# Side-chain changes in a minibinder for a Mesorhizobium XRE family regulator

The target was an XRE family transcriptional regulator, or possibly one domain of it, from an unclassified Mesorhizobium. Its site was largely helical, with aromatic and aliphatic side chains interspersed with charged ones. All structures and binding effects described here came from computation, and none were measured.

Target sequence: MKNFDDRPERAQRLQQARIARGFKTAKAAAEFFNWRIPTYNQHETGRTGYQNWLSDYAKAFRVDESWLWSNVGRGPGGGPDLSIPDHTREKLKLLEPDDLVEVFDYLDGLVDKAVQRSRR

Starting binder, 72 residues: LKVSEKAIRSAGSPEENINWIEPYGEIRLDELKEELVKDLGVSEEEAEKIKEEVKEDFLKFLDEFGEKKNNQ

Co-folded model of the target and the binder:
Amino acid sequence: MKNFDDRPERAQRLQQARIARGFKTAKAAAEFFNWRIPTYNQHETGRTGYQNWLSDYAKAFRVDESWLWSNVGRGPGGGPDLSIPDHTREKLKLLEPDDLVEVFDYLDGLVDKAVQRSRR
Amino acid sequence: LKVSEKAIRSAGSPEENINWIEPYGEIRLDELKEELVKDLGVSEEEAEKIKEEVKEDFLKFLDEFGEKKNNQ
């Protein structure tokens, strides 16, 4: 089933959510989330609808599905829940791509440990 | 959520690399809370506490990691 009624406005809200999330380009967001770049581009320009991706996009950009689809509920602008303090950001100015992989792996490990500890 | 190494290597600058940490961290922490509540039956309040503890541990790690990078 297809719904094209509000495609330009829905595409605009998707773009707003992406930018608010800190991704300067559609390509950057698609690469970060491992989405196919041409498909995401068509959703963000309004050339095709994205109803089947709505849950994925809402989760990725931390907005309500209803806000993306119908402009109802929580959209962007709440600020990040995780904010790196300035003194830490200054120390991280020398990060390289391999360092970023290590950082993500460390967090994944913390999450896995927390889940395992909670299985009782 | 798994960020591709190709995407990471195309980022280009340290400032751009830092800008990916917060969205990655927020998504993983939200996924943690969701799993605790939905799959493991942890109360919402206890799951939020666990999420905050992991966030604090991660921020401590980031500070220590950055300190090591600056001291090389």
């Amino acid at each position: 089933m297809k719904n094209f009624d509000d495609r330009p406005e829905r595409a605009q809200r998707l773009q707003q959510a992406r930018i608010a999330r800190g991704f300067k380009t559609a390509k950057a967001a698609a690469e970060f989330f491992n989405w196919r770049i041409p498909t995401y581009n068509q959703h963000e320009t309004g050339r095709t609808g994205y109803q089947n991706w709505l849950s994925d996009y809402a989760k990725a950009f931390r907005v309500d599905e209803s806000w993306l689809w119908s402009n109802v509920g929580r959209g962007p602008g709440g600020g990040p829940d995780l904010s790196i303090p300035d003194h830490t950001r200054e120390k991280l100015k020398l990060l390289e791509p391999d360092d970023l992989v290590e950082v993500f792996d460390y967090l994944d490990g913390l999450v896995d440990k927390a889940v395992q500890r909670s299985r009782r | 959520l798994k960020v591709s190494e190709k995407a990471i290597r195309s980022a280009g600058s340290p400032e751009e690399n830092i800008n990916w940490i917060e969205p990655y961290g927020e998504i993983r922490l939200d996924e943690l809370k969701e799993e605790l509540v939905k799959d493991l039956g942890v109360s919402e309040e206890e799951a939020e506490k666990i999420k905050e503890e992991v966030k604090e541990d991660f921020l401590k790690f980031l500070d220590e990691f950055g300190e090591k990078k600056n001291n090389q």

Each mutant was compared with the parent, the best design up to that point. Changed residues always belonged to the binder.

## 1. Asn17 to Leu, Trp20 to Tyr, Glu35 to Tyr

Asn17 touched target Leu100, Trp20 lay against target Phe32 and Leu100, and Glu35 met target Val115. Predicted binding showed essentially no change, and the starting design remained the parent. Leu17 additionally reached target Leu95, Glu96 and Pro97, Tyr20 kept both partners, and Tyr35 added a hydrogen bond to target Arg119. These extra contacts brought no evident benefit.

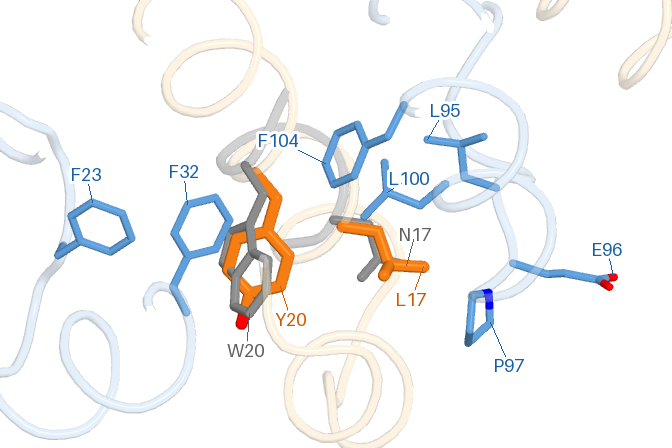
Trp20 to Tyr and Asn17 to Leu (old side chains gray, new ones orange) beside target Phe32, Leu95, Pro97 and Leu100 (blue). Each close-up shows one of several predicted models, with close polar atoms joined by dashes; a bond that most other predictions lack is treated as absent in the text.

## 2. Ala11 to Val, Trp20 to Tyr, Glu35 to Tyr

Both tyrosine changes recurred, this time with a change at Ala11, a loop residue without a stable target contact. Afterwards, predicted affinity was about the same, and the parent stayed. Val11 also found no partner, while Tyr35 again bonded to target Arg119. Tyr20 kept target Phe32 but exchanged Leu100 for Ala28 and a hydrogen bond to Glu31, perhaps an even trade.

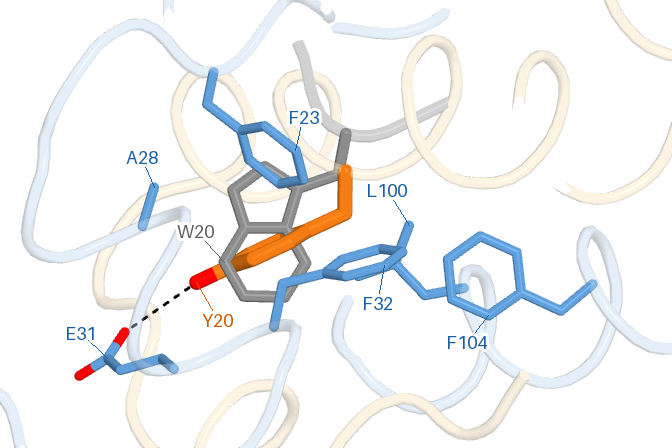
Trp20 to Tyr with target Ala28, Glu31, Phe32 and Leu100.

## 3. Leu32 to Pro, Leu62 to Gln, Asp63 to Glu

Leu32 rested on target Val111 and Ala114, and Leu62 on target Ile84, Leu92 and Val103. Asp63 hydrogen-bonded to target Thr88 and formed a salt bridge with Lys91. The changes hurt predicted binding severely and were discarded. The mutant could not be placed reliably on the target. Proline may have disrupted the second helix, and glutamine may have suited its nonpolar surroundings poorly, but neither effect was isolated.

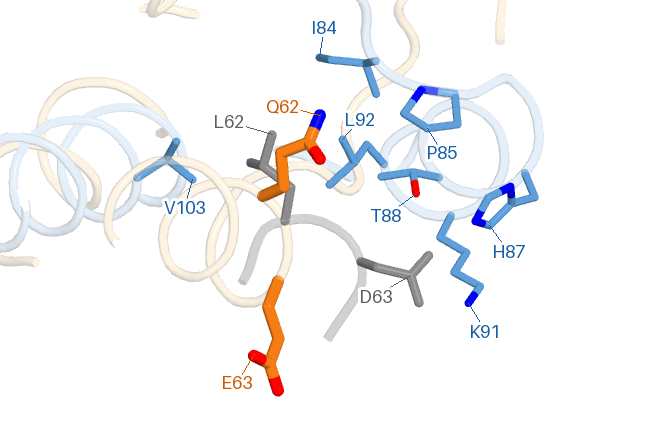
Leu62 to Gln and Asp63 to Glu, overlaid on the parent's pose, with target Ile84, Thr88, Lys91, Leu92 and Val103.

## 4. Pro23 to Val

Pro23, in the second helix, touched target Phe23 and made a backbone hydrogen bond to target Arg21. With valine, predicted affinity went up, and this mutant became the parent. Val23 nestled against target Arg21, Phe23 and Phe32, while binder Asn19 gained hydrogen bonds to the target backbone. Valine probably fitted the aromatic patch better, and it restored the backbone NH that proline lacks.

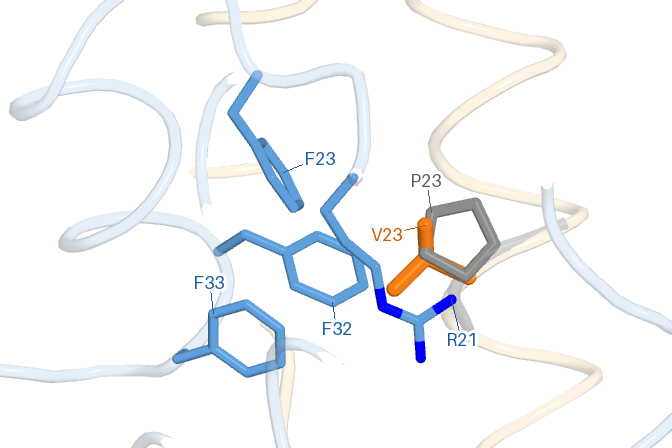
Pro23 to Val with target Arg21, Phe23, Phe32 and Phe33.

## 5. Ile8 to Arg, Ile18 to Tyr, Arg28 to Val

On the target, Ile8 covered Pro97, Leu100, Val101 and Phe104, Ile18 touched Arg89 and Leu92, and Arg28 lay along Leu107 and Val111 while pairing with Asp108. The changes were inconsequential for predicted binding and were not retained. Arg8 gave up much of the nonpolar packing but formed salt bridges with target Asp105 and Asp108. Tyr18 added target Ile84, and Val28 lost the salt bridge. Gains and losses may have cancelled.

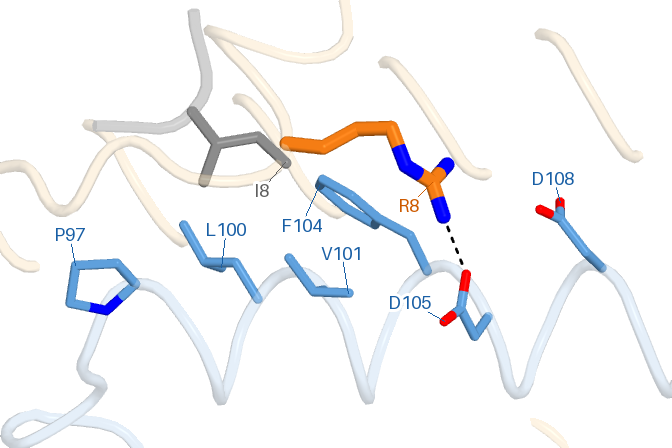
Ile8 to Arg with target Val101, Phe104, Asp105 and Asp108.

## 6. Val23 to Trp

Val23 sat against target Arg21, Phe23 and Phe32. Relative to the parent, tryptophan lowered predicted affinity, so valine stayed. Trp23 extended to target Phe33, Ala60 and Arg62 but left Phe23, and neighbouring binder Tyr24 lost target Phe32. Despite its wider reach, the large ring probably crowded a space better suited to valine.

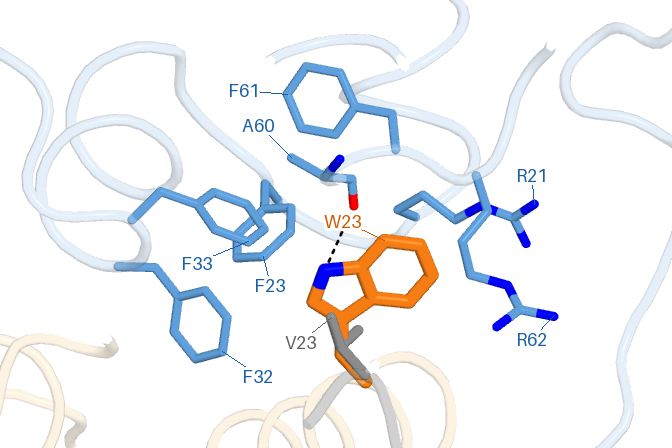
Val23 to Trp with target Arg21, Phe23, Phe32, Phe33, Ala60 and Arg62.

## 7. Lys68 to Arg

Lys68, late in the third helix, had no persistent target partner. The predicted effect on binding was negligible, and the parent was kept. Arg68 formed a salt bridge with target Glu102, but such a peripheral pair probably gained little in competition with water.

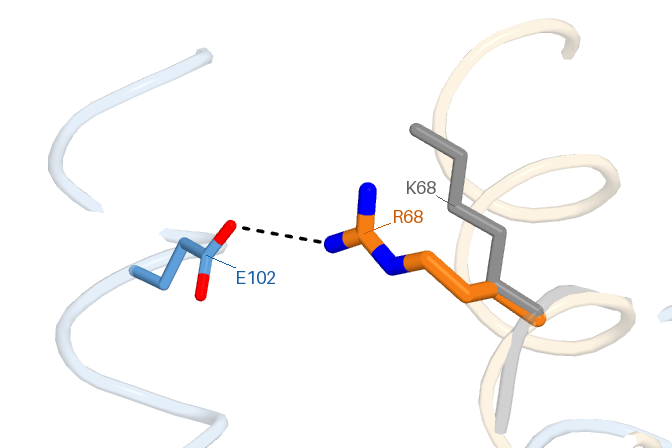
Lys68 to Arg with target Glu102.

## 8. Tyr24 to Asn, Leu40 to Gly, Phe65 to Asn

Tyr24 contacted target Phe32, Phe104 and Leu107 and hydrogen-bonded to Asp108. Leu40 met target Ser118 and Arg119, and Phe65 covered target Leu95, Asp99, Glu102 and Val103. After these changes, predicted affinity was lower, and the mutant was dropped. Asn24 retained only target Phe104, Gly40 lost contact, and Asn65 merely grazed the surface. Lost packing was the likely cause, though each position's share was unresolved.

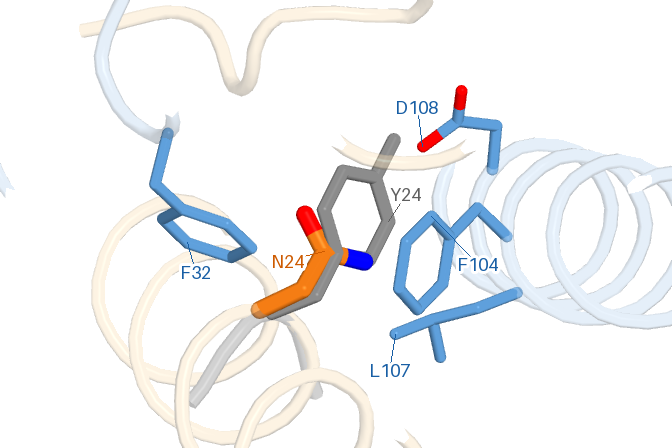
Tyr24 to Asn with target Phe32, Phe104, Leu107 and Asp108.

## 9. Trp20 to Leu, Asp30 to Gly, Gly66 to Ala

Trp20 leaned on target Phe32, Asp30 paired with target Arg62, and Gly66 only brushed target Lys91 and Leu92. The combination was neutral for predicted binding and was not adopted. Leu20 touched target Phe23 and Phe32, Gly30 lost the salt bridge, and Ala66 made firmer contact with both neighbours. Position 20 appeared to accept several hydrophobic shapes.

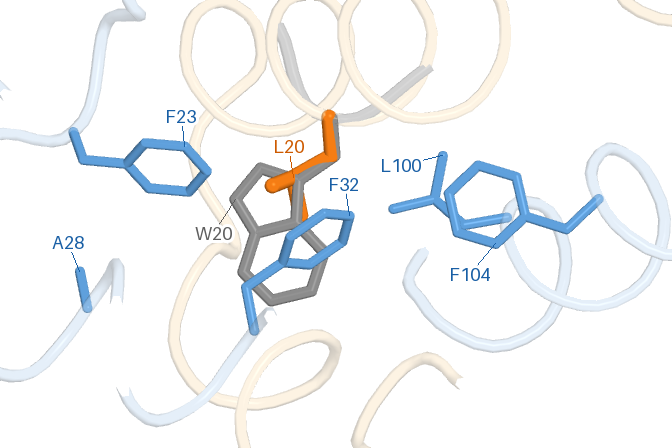
Trp20 to Leu with target Phe23, Ala28 and Phe32.

## 10. Asn70 to Asp

Asn70, near the C-terminus, touched target Lys91 and hydrogen-bonded to its backbone. With aspartate, predicted affinity held steady, leaving the parent in place. Asp70 shifted to target Leu94, suggesting that the hydrogen bond had contributed little.

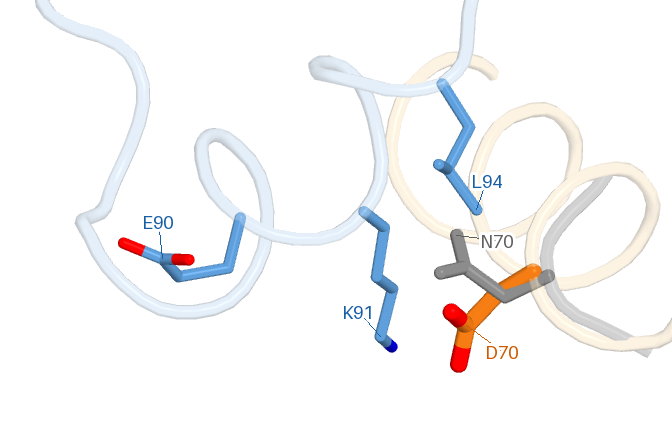
Asn70 to Asp with target Glu90, Lys91 and Leu94.

## 11. Ala11 to Ser

In this parent, Ala11 skimmed target Leu100. The change made no appreciable difference to modelled binding and was set aside. Ser11 only grazed target Pro97, consistent with a loop position at the margin of the interface.

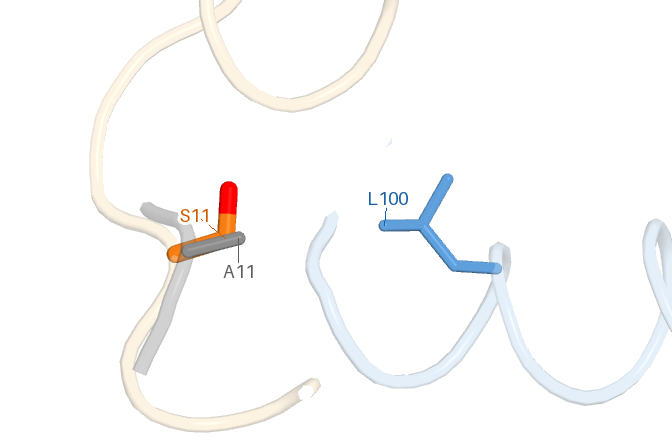
Ala11 to Ser with target Leu100.

## 12. Pro14 to Glu, Asp30 to Glu, Glu67 to Tyr

Pro14 touched target Lys93, while Asp30 and Glu67 formed salt bridges with target Arg62 and Lys91, respectively. The changes kept predicted affinity near the parent's level and were not carried forward. Glu14 still touched target Lys93, but both salt bridges disappeared, suggesting that neither was essential.

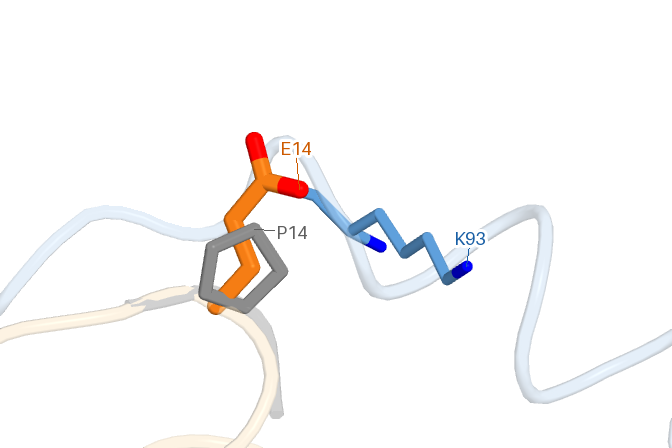
Pro14 to Glu with target Lys93.

## 13. Leu1 to Phe, Lys2 to Arg, Lys68 to Arg

In the N-terminal loop, Leu1 touched target Phe33, and the Lys2 backbone hydrogen-bonded to target Asn34. Lys68 had no stable partner. Predicted binding increased, and the mutant became the parent. Phe1 lay against both target Phe32 and Phe33, and Arg2 added salt bridges to target Asp105 and Asp108. Arg68 scarcely reached target Glu102 and had been neutral alone. The gain therefore probably arose at the N-terminus, although aromatic packing and charge pairing could not be separated.

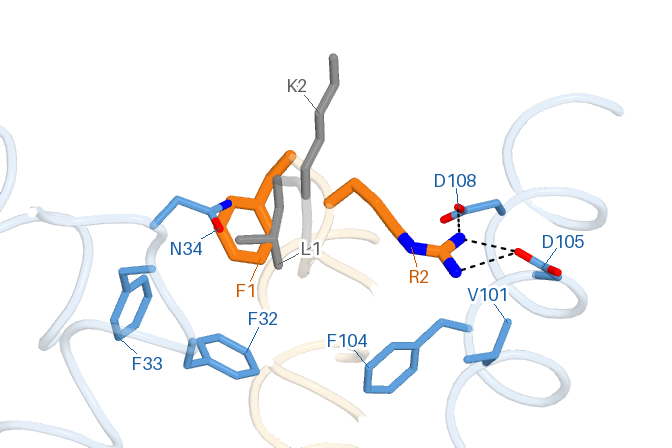
Lys2 to Arg and Leu1 to Phe with target Phe32, Phe33, Asn34, Asp105 and Asp108.

## 14. Asn70 to Ile

Asn70 still touched target Lys91 and bonded to its backbone. After the change, predicted affinity was much the same, so asparagine remained. Ile70 kept the contact without the hydrogen bond, which again appeared dispensable.

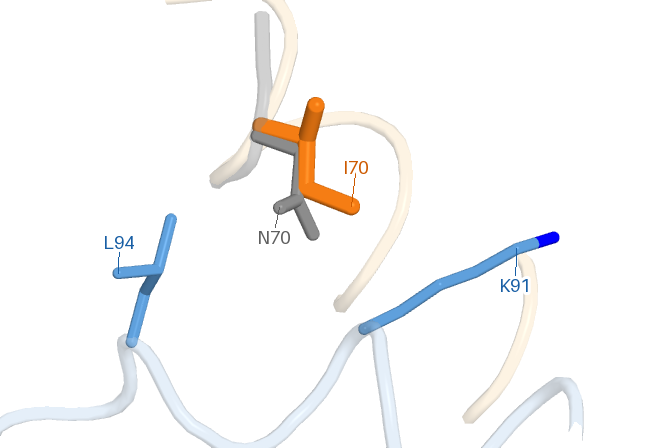
Asn70 to Ile with target Lys91 and Leu94.

## 15. Lys51 to Arg

Lys51, in the third helix, formed a salt bridge with target Asp81. The change was neutral for computed binding, and the parent stood. Arg51 held no lasting target contact, so the original pair was probably worth little.

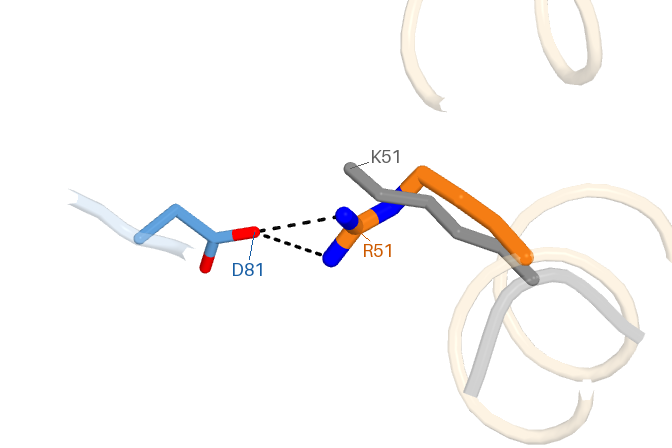
Lys51 to Arg with target Asp81.

## 16. Leu62 to Glu

Leu62, also in the third helix, lay against target Ile84 and Val103. With glutamate, predicted affinity went down, and leucine was retained. Glu62 kept only target Ile84. Placing a carboxylate in this nonpolar patch probably cost both packing and hydration, consistent with the earlier decline of the mutant containing Gln62.

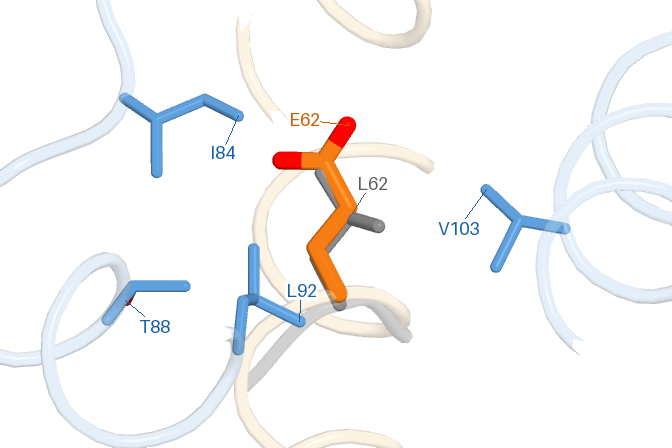
Leu62 to Glu with target Ile84, Thr88, Leu92 and Val103.

## The final design and the target's preferences

The best design was mutant 13, which carried Leu1 to Phe, Lys2 to Arg, Pro23 to Val and Lys68 to Arg. Its interface was modelled with confidence, and its predicted binding was far better than that of the starting design.

Final sequence: FRVSEKAIRSAGSPEENINWIEVYGEIRLDELKEELVKDLGVSEEEAEKIKEEVKEDFLKFLDEFGERKNNQ

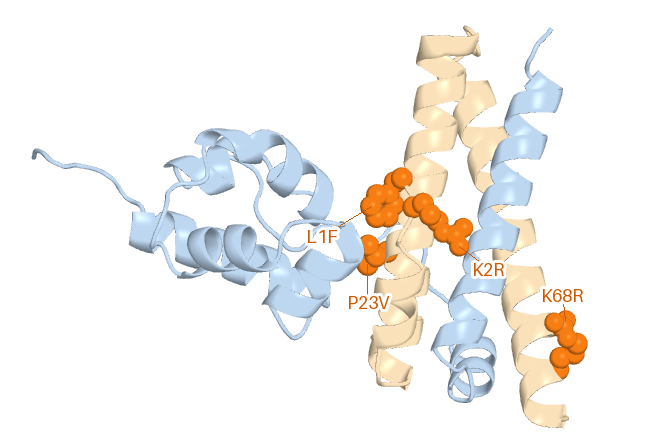
The final complex, with the target pale blue, the binder pale orange and side chains that differ from the start as orange spheres.

The predictions favored well-fitted hydrophobic packing. The clearest preferences were a compact nonpolar residue at binder position 23, against target Phe23 and Phe32, and leucine at position 62, against target Ile84 and Val103. Grouped changes also supported keeping aromatic Tyr24 and Phe65, and combining Phe1, on the target's Phe32 and Phe33, with Arg2, near its Asp105 and Asp108. Binder Ile21, Ile27, Phe58 and Phe61 extended the nonpolar interface but were never varied.

Binder positions 11, 20, 51, 68 and 70 tolerated the substitutions tried, and single salt bridges at the edge mattered little. The predictions argued against excess bulk at position 23, polar or charged residues at 62, stripping large side chains from the interface and, less certainly, proline within the helix at 32.